# Binding a bacterial transcriptional activator domain

The binder covered a mostly helical surface of a bacterial transcriptional activator domain-containing protein, where leucines and a methionine lay among charged side chains, bordered by loops. The binder was a 63-residue miniprotein of three helices, the first of which ran along this surface.

Target sequence: MNIPDTMLVIETLGLFRLSVAGKTVVTEWPDESLKLLFCSLLSPLDLYFTWDRICRSTWDVPATNTTRHRLDEHLIRPLNALLIREFGFTPLVSGPEGVRVNHDRIHVDAMDFYRTVLDGLRLMSIDDHPAALEALHRAGRLYTGNYLPGFTGKIITNTRTELESLYRTAVLDAGPIVRTFSYAGYVAHKGG

Starting binder: MRSPAARRRLRRKVRLFLRLEYERFARRGLAPEFRATMREVFAGTSDLQDEVLDEFVREHERR

A model of the two together, with the target as the first chain:
Amino acid sequence: MNIPDTMLVIETLGLFRLSVAGKTVVTEWPDESLKLLFCSLLSPLDLYFTWDRICRSTWDVPATNTTRHRLDEHLIRPLNALLIREFGFTPLVSGPEGVRVNHDRIHVDAMDFYRTVLDGLRLMSIDDHPAALEALHRAGRLYTGNYLPGFTGKIITNTRTELESLYRTAVLDAGPIVRTFSYAGYVAHKGG
Amino acid sequence: MRSPAARRRLRRKVRLFLRLEYERFARRGLAPEFRATMREVFAGTSDLQDEVLDEFVREHERR
Repeated sequence: MNIPDTMLVIETLGLFRLSVAGKTVVTEWPDESLKLLFCSLLSPLDLYFTWDRICRSTWDVPATNTTRHRLDEHLIRPLNALLIREFGFTPLVSGPEGVRVNHDRIHVDAMDFYRTVLDGLRLMSIDDHPAALEALHRAGRLYTGNYLPGFTGKIITNTRTELESLYRTAVLDAGPIVRTFSYAGYVAHKGG
Repeated sequence: MRSPAARRRLRRKVRLFLRLEYERFARRGLAPEFRATMREVFAGTSDLQDEVLDEFVREHERR
């Protein structure tokens, strides 16, 4: 993988780790809710989060002009301010319809896994089985553990469940998985 | 000719692909174009892919 040195690299499979230019970065989160929101927005299942989705997942209320403004003021802007200070770019792009992660500057391993699985499934679906197996084996190497282990929240837990399901049904079912998979496999591949 | 087990595995993979792609189309407001687009993607493949596509679309039209 050739990732530019200027990108923020986020590992989410098996652990949660931020790095820039190959060096681990320690971020002191002033509030667990900011960390949880940021991690929720990293989900590869939703490249774009509507204000209603965020309001409902965060505060169990629908999006209105008032709740959207409060969410932006109390969570999105402080989160952006923190990460701009730490990394020098705006990590969350907001607009009238919602919020998304700035994937031009942020690389997420779970997104690589998801896209690689989708590509393998596409190749299988058009009968290019050798290329499909190659892609699915690459996806297997990316899936080094459960998604954001220990994190809570509806978006994160749904993502964890879906990615595990994709790993089991698409990747492990791709070939002679049992013989090439150590007992320490995907569950304990990375430190906690 | 694929064995029955190999056909079952392929059907599962095609179905997973369709589910993931349908979610992407729906998010972009392109759900009405999904069936025609997937039929083009499957052009030149076996009957299995078209069968799975038809089943998938029928299930989603009932919603």

All structures and outcomes here came from a structural model, and are plausible but untested predictions.

## The middle of the first helix

The first mutant, with leucine in place of Phe17 and phenylalanine in place of Leu20, was predicted to bind far less avidly than the starting design. Phe17 had rested on the target's Leu118, Leu121, Arg122 and Ser125, and Leu20 on its Tyr114 and Leu118. The mutant had no reliable pose, and neither mutation could be blamed alone.

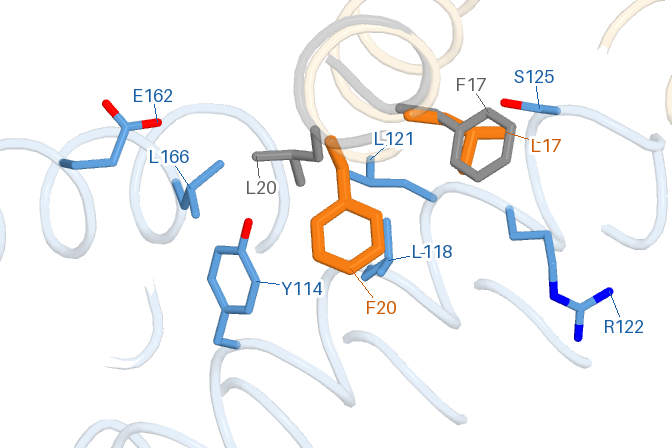
Leucine 17 and phenylalanine 20, overlaid on the earlier pose near the target's Tyr114, Leu118 and Leu121, with old side chains gray, new ones orange and target residues blue. The close-ups each come from a single predicted structure, whose polar contacts are dashed; the description keeps to bonds found in a majority of the models.

The variant with serine in place of Lys13 was a weaker predicted binder than the running best, still the starting design. Lysine had laid its hydrocarbon stem on the target's Leu121, Met124 and Ala170 and formed a salt bridge with Asp173. Serine was probably too short for either job, and its placement was uncertain.

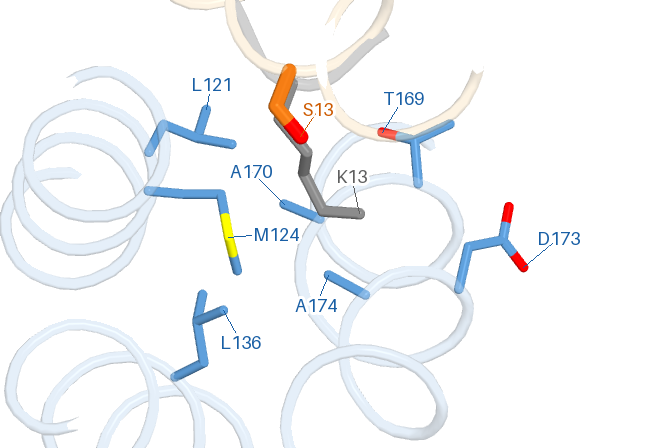
Serine in place of Lys13, near the target's Leu121, Met124 and Asp173.

The binder carrying tyrosine in place of Phe17 outperformed the running best in predicted binding and replaced it. The ring stayed against the target's Leu118, Leu121 and Arg122. A hydroxyl might suit the polar edge of this hydrophobic patch, but no new hydrogen bond appeared, and mixed changes elsewhere left the gain unexplained.

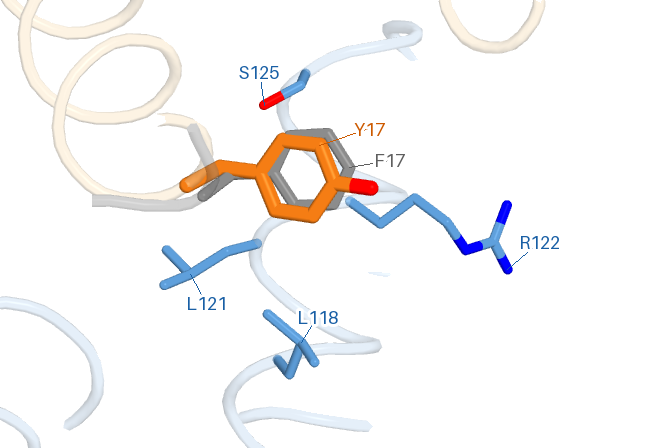
Tyrosine in place of Phe17, beside the target's Leu118, Leu121 and Arg122.

Calculations indicated that phenylalanine in place of Leu16, with isoleucine in place of Gln49, strongly disfavored complex formation. Leu16 had touched the target's Leu121, while Gln49, on the third helix, had hydrogen-bonded to the backbone of the target's Ser125. No dependable pose emerged. Crowding by the ring, or isoleucine's inability to make that bond, could have been responsible.

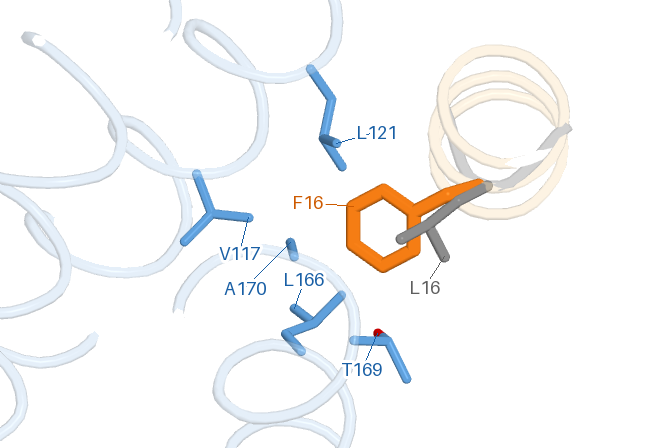
Phenylalanine 16, overlaid on the earlier pose near the target's Leu121, Leu166 and Ala170.

What valine in place of Leu16 and phenylalanine in place of Tyr17 did was sharply reduce predicted binding. Both original residues had packed against the target's Leu121, and the mutant could not be placed with confidence. Since the starting design had accommodated Phe17, suspicion fell on valine, which is shorter than leucine and less suited to a helix.

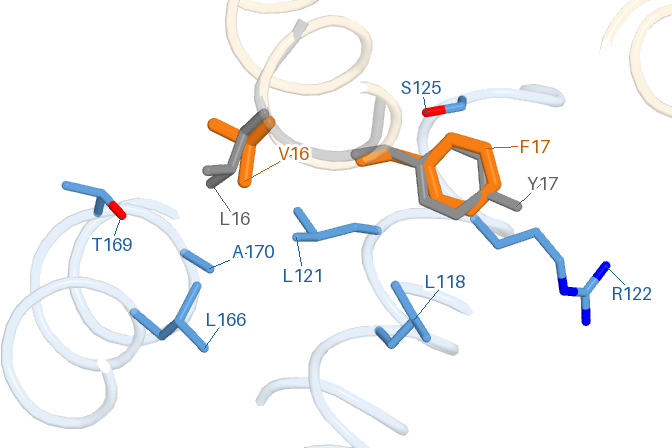
Valine 16 and phenylalanine 17, overlaid on the earlier pose near the target's Leu118, Leu121 and Leu166.

## Around the rim

With glycine in place of Ala6, recognition of the target was expected to continue about unaltered. Neither residue made a lasting target contact at the start of the first helix, and Ala6 was kept.

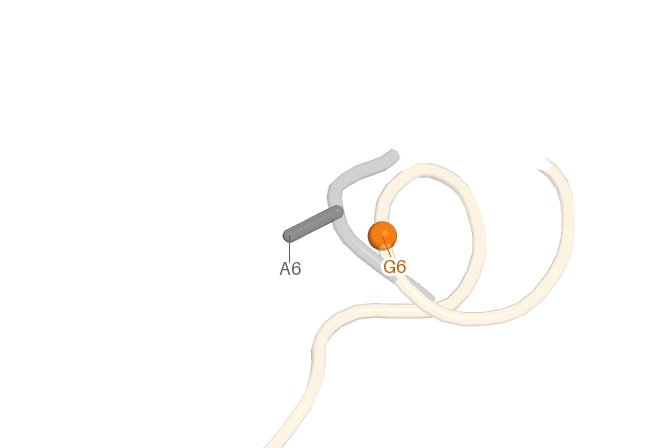
Glycine in place of Ala6, with no target residue close enough to draw.

The mutant with glutamate in place of Val41 was predicted to bind more avidly and became the running best. Both side chains reached from the second helix to the target's Arg122. A negative charge plausibly suited that neighbor, although no salt bridge formed between them. Elsewhere, the binder's Arg12 regained a salt bridge with the target's Asp173.

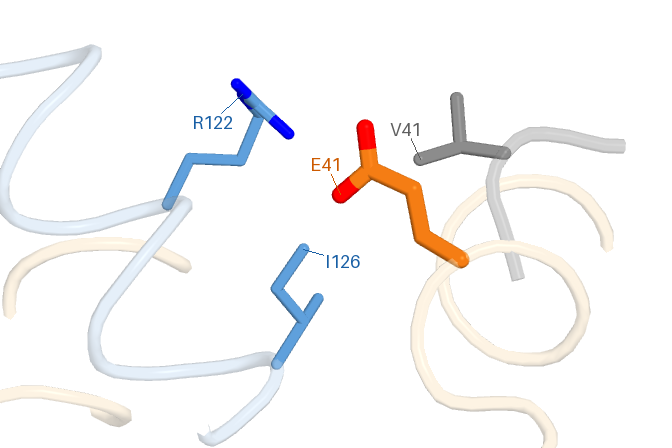
Glutamate in place of Val41, near the target's Arg122 and Ile126.

## The amino-terminal loop and other flanking contacts

The variant with tyrosine in place of Arg2 and methionine in place of Glu21 was a stronger predicted binder, and both mutations were carried forward. Arg2 had only grazed the target's His129, whereas tyrosine hydrogen-bonded to its Asp127 and Arg179 and lay against Ile177 and Val178. The binder's Met1 gained a backbone hydrogen bond with the target's Thr180. Met21 merely brushed the target's Leu118, where glutamate had packed. Neither mutation's share of the gain was isolated.

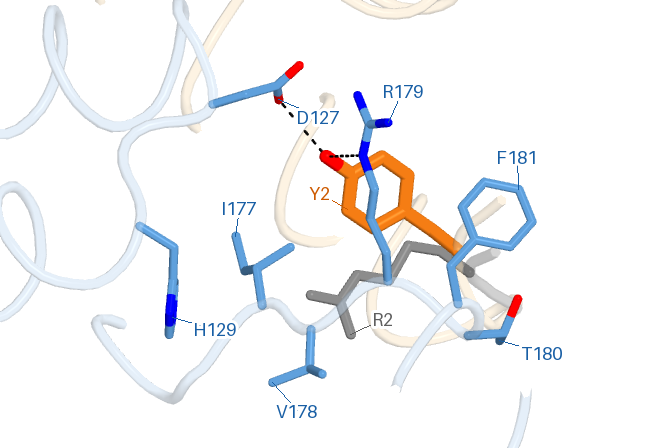
Tyrosine in place of Arg2, near the target's Asp127, Ile177 and Arg179.

The binder carrying histidine in place of Met1 and leucine in place of Phe42 roughly matched the running best in the predictions and was not adopted. Leucine preserved the contact with the target's Ser125. The backbone bond to the target's Thr180 disappeared, suggesting that it contributed little.

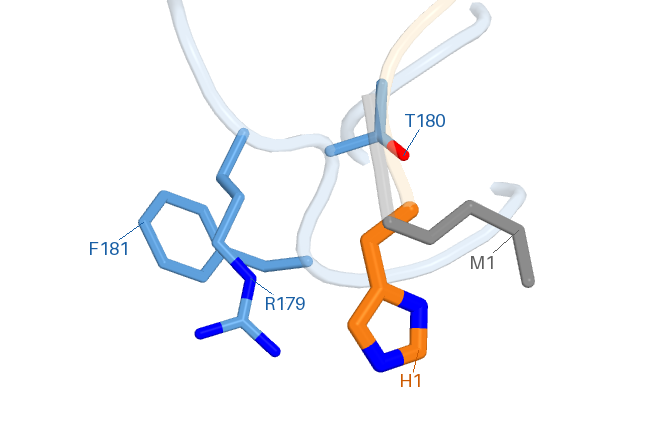
Histidine in place of Met1, near the target's Arg179, Thr180 and Phe181.

## The far end of the first helix

Calculations indicated that arginine in place of Glu23, with alanine in place of Arg27, favored complex formation, giving a new running best. Glu23 had lacked a steady contact, while Arg23 lightly touched the target's Leu45 and Glu162. Alanine gave up Arg27's salt bridge with the target's Asp46 but also removed a positive charge near its Arg53. Better charge matching at either position might have helped.

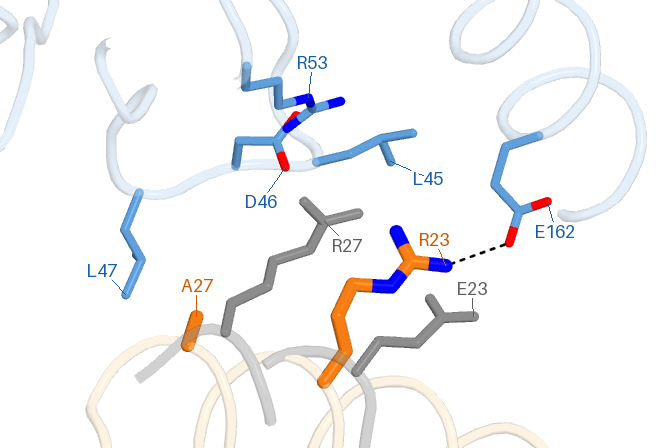
Arginine 23 and alanine 27, near the target's Asp46, Arg53 and Glu162.

## Along the helical face and its edges

Histidine in place of Lys13, with aspartate in place of Thr45, greatly reduced predicted binding. Histidine still packed on the target's Leu121 and Met124 but lost the salt bridge with Asp173, consistent with a need for lysine's reach and charge. Aspartate lost the binder's Thr45 contacts with the target's Ile126 and Asp127, perhaps through repulsion by the latter. Either mutation could have done the damage.

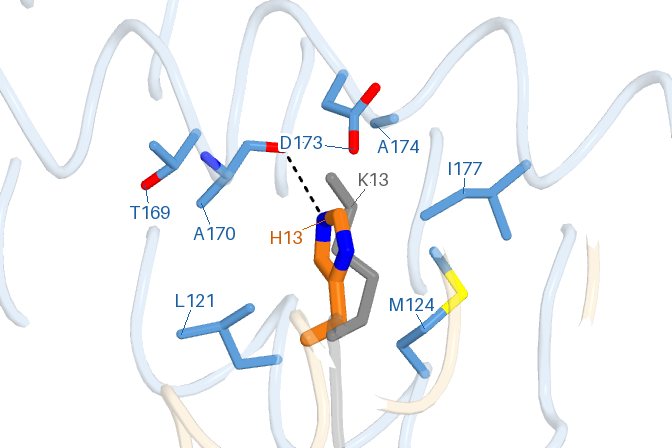
Histidine in place of Lys13, near the target's Leu121, Met124 and Asp173.

With valine in place of Leu20, recognition was expected to deteriorate. Leucine had spanned the target's Leu118 and Leu166; valine touched Leu118 and Tyr114 but no longer reached Leu166. The shorter side chain probably filled this hydrophobic site less well.

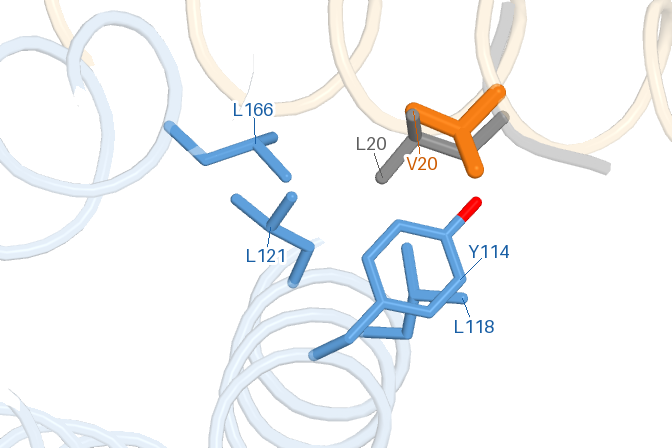
Valine in place of Leu20, among the target's Tyr114, Leu118 and Leu166.

The mutant with tyrosines in place of Arg9 and Leu10 was predicted to bind less avidly than the running best. Both original residues had rested on the target's Ile177. Tyr9 kept that contact and hydrogen-bonded to the backbone of the target's Asp173, while Tyr10 lost it and bonded to the target's His129. The binder's Met1 and Tyr2 lost contacts, so the rings may have displaced existing interactions as they made their own.

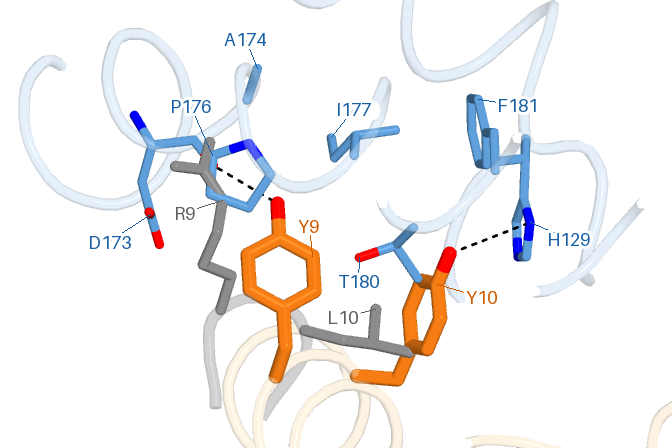
Tyrosines 9 and 10, near the target's His129, Asp173 and Ile177.

The variant with phenylalanine in place of Arg28 was a weaker predicted binder. Arginine had only skimmed the target's Leu47, and phenylalanine found no steady partner. Such marginal contacts did little to explain the loss.

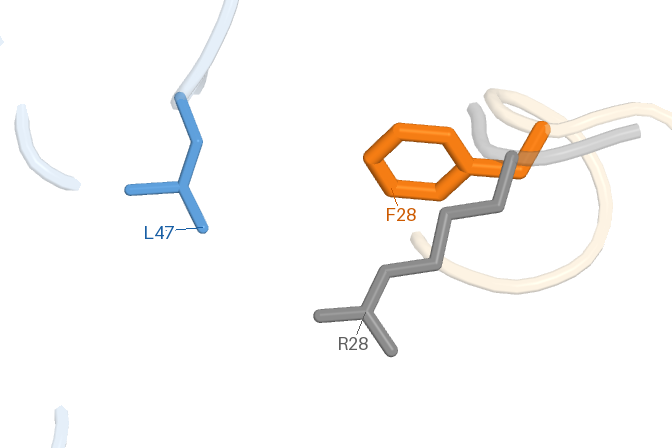
Phenylalanine in place of Arg28, near the target's Leu47.

The binder carrying serine in place of Tyr2 about matched the running best in predicted binding, and Tyr2 stayed. Serine gave up the hydrogen bonds to the target's Asp127, His129 and Arg179, along with the packing on Ile177. This extensive network therefore seemed dispensable, a warning against crediting tyrosine for the earlier gain.

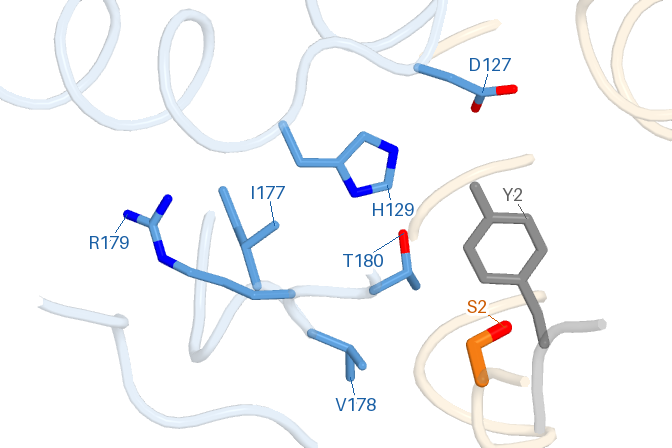
Serine in place of Tyr2, near the target's Asp127, His129 and Arg179.

Calculations indicated that tyrosine in place of Leu16 strongly disfavored complex formation. Leucine had nestled among the target's Leu121, Leu166 and Ala170, whereas the mutant yielded no trustworthy pose. Together with the phenylalanine and valine mutants, this suggested a site closely fitted to leucine's size and shape.

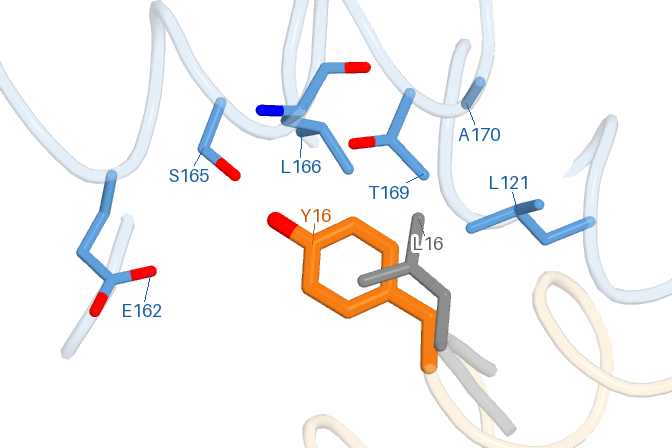
Tyrosine in place of Leu16, near the target's Leu121, Leu166 and Ala170.

## The whole interface

The best design combined Tyr2, Tyr17, Met21, Arg23, Ala27 and Glu41. It was predicted to bind far better than the starting design, with a confidently modelled interface.

Final binder: MYSPAARRRLRRKVRLYLRLMYRRFAARGLAPEFRATMREEFAGTSDLQDEVLDEFVREHERR

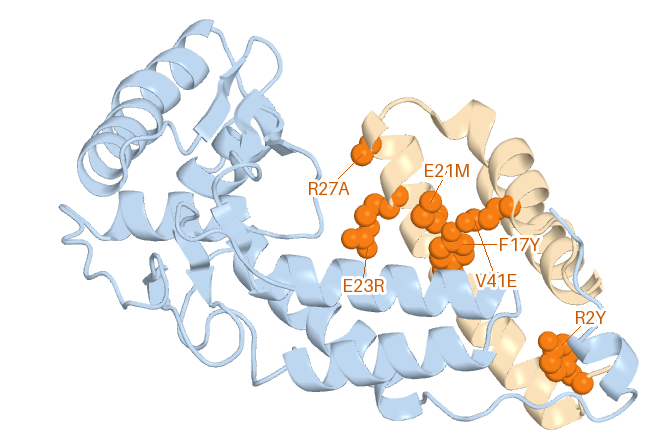
The final complex, with the target pale blue, the binder pale orange and side chains differing from the start as orange spheres.

The predictions favored a binder whose first helix covered the target's Leu118, Leu121, Met124 and Leu166. That face called for leucine at binder positions 16 and 20, tyrosine at 17, and a long, positive lysine at 13 to reach the target's Asp173. Around it, the favored design placed glutamate at 41 beside the target's Arg122 and kept Arg12 and Arg19 paired with the target's Asp173 and Glu162, though those arginines were never varied.

Positions 1, 2, 6 and 42 tolerated the replacements tried. The predictions argued against an aromatic ring at 16 or 28, shortening 13 or 20, and paired tyrosines at 9 and 10. Valine at 16, aspartate at 45 and isoleucine at 49 were also suspect, although each appeared only alongside another mutation.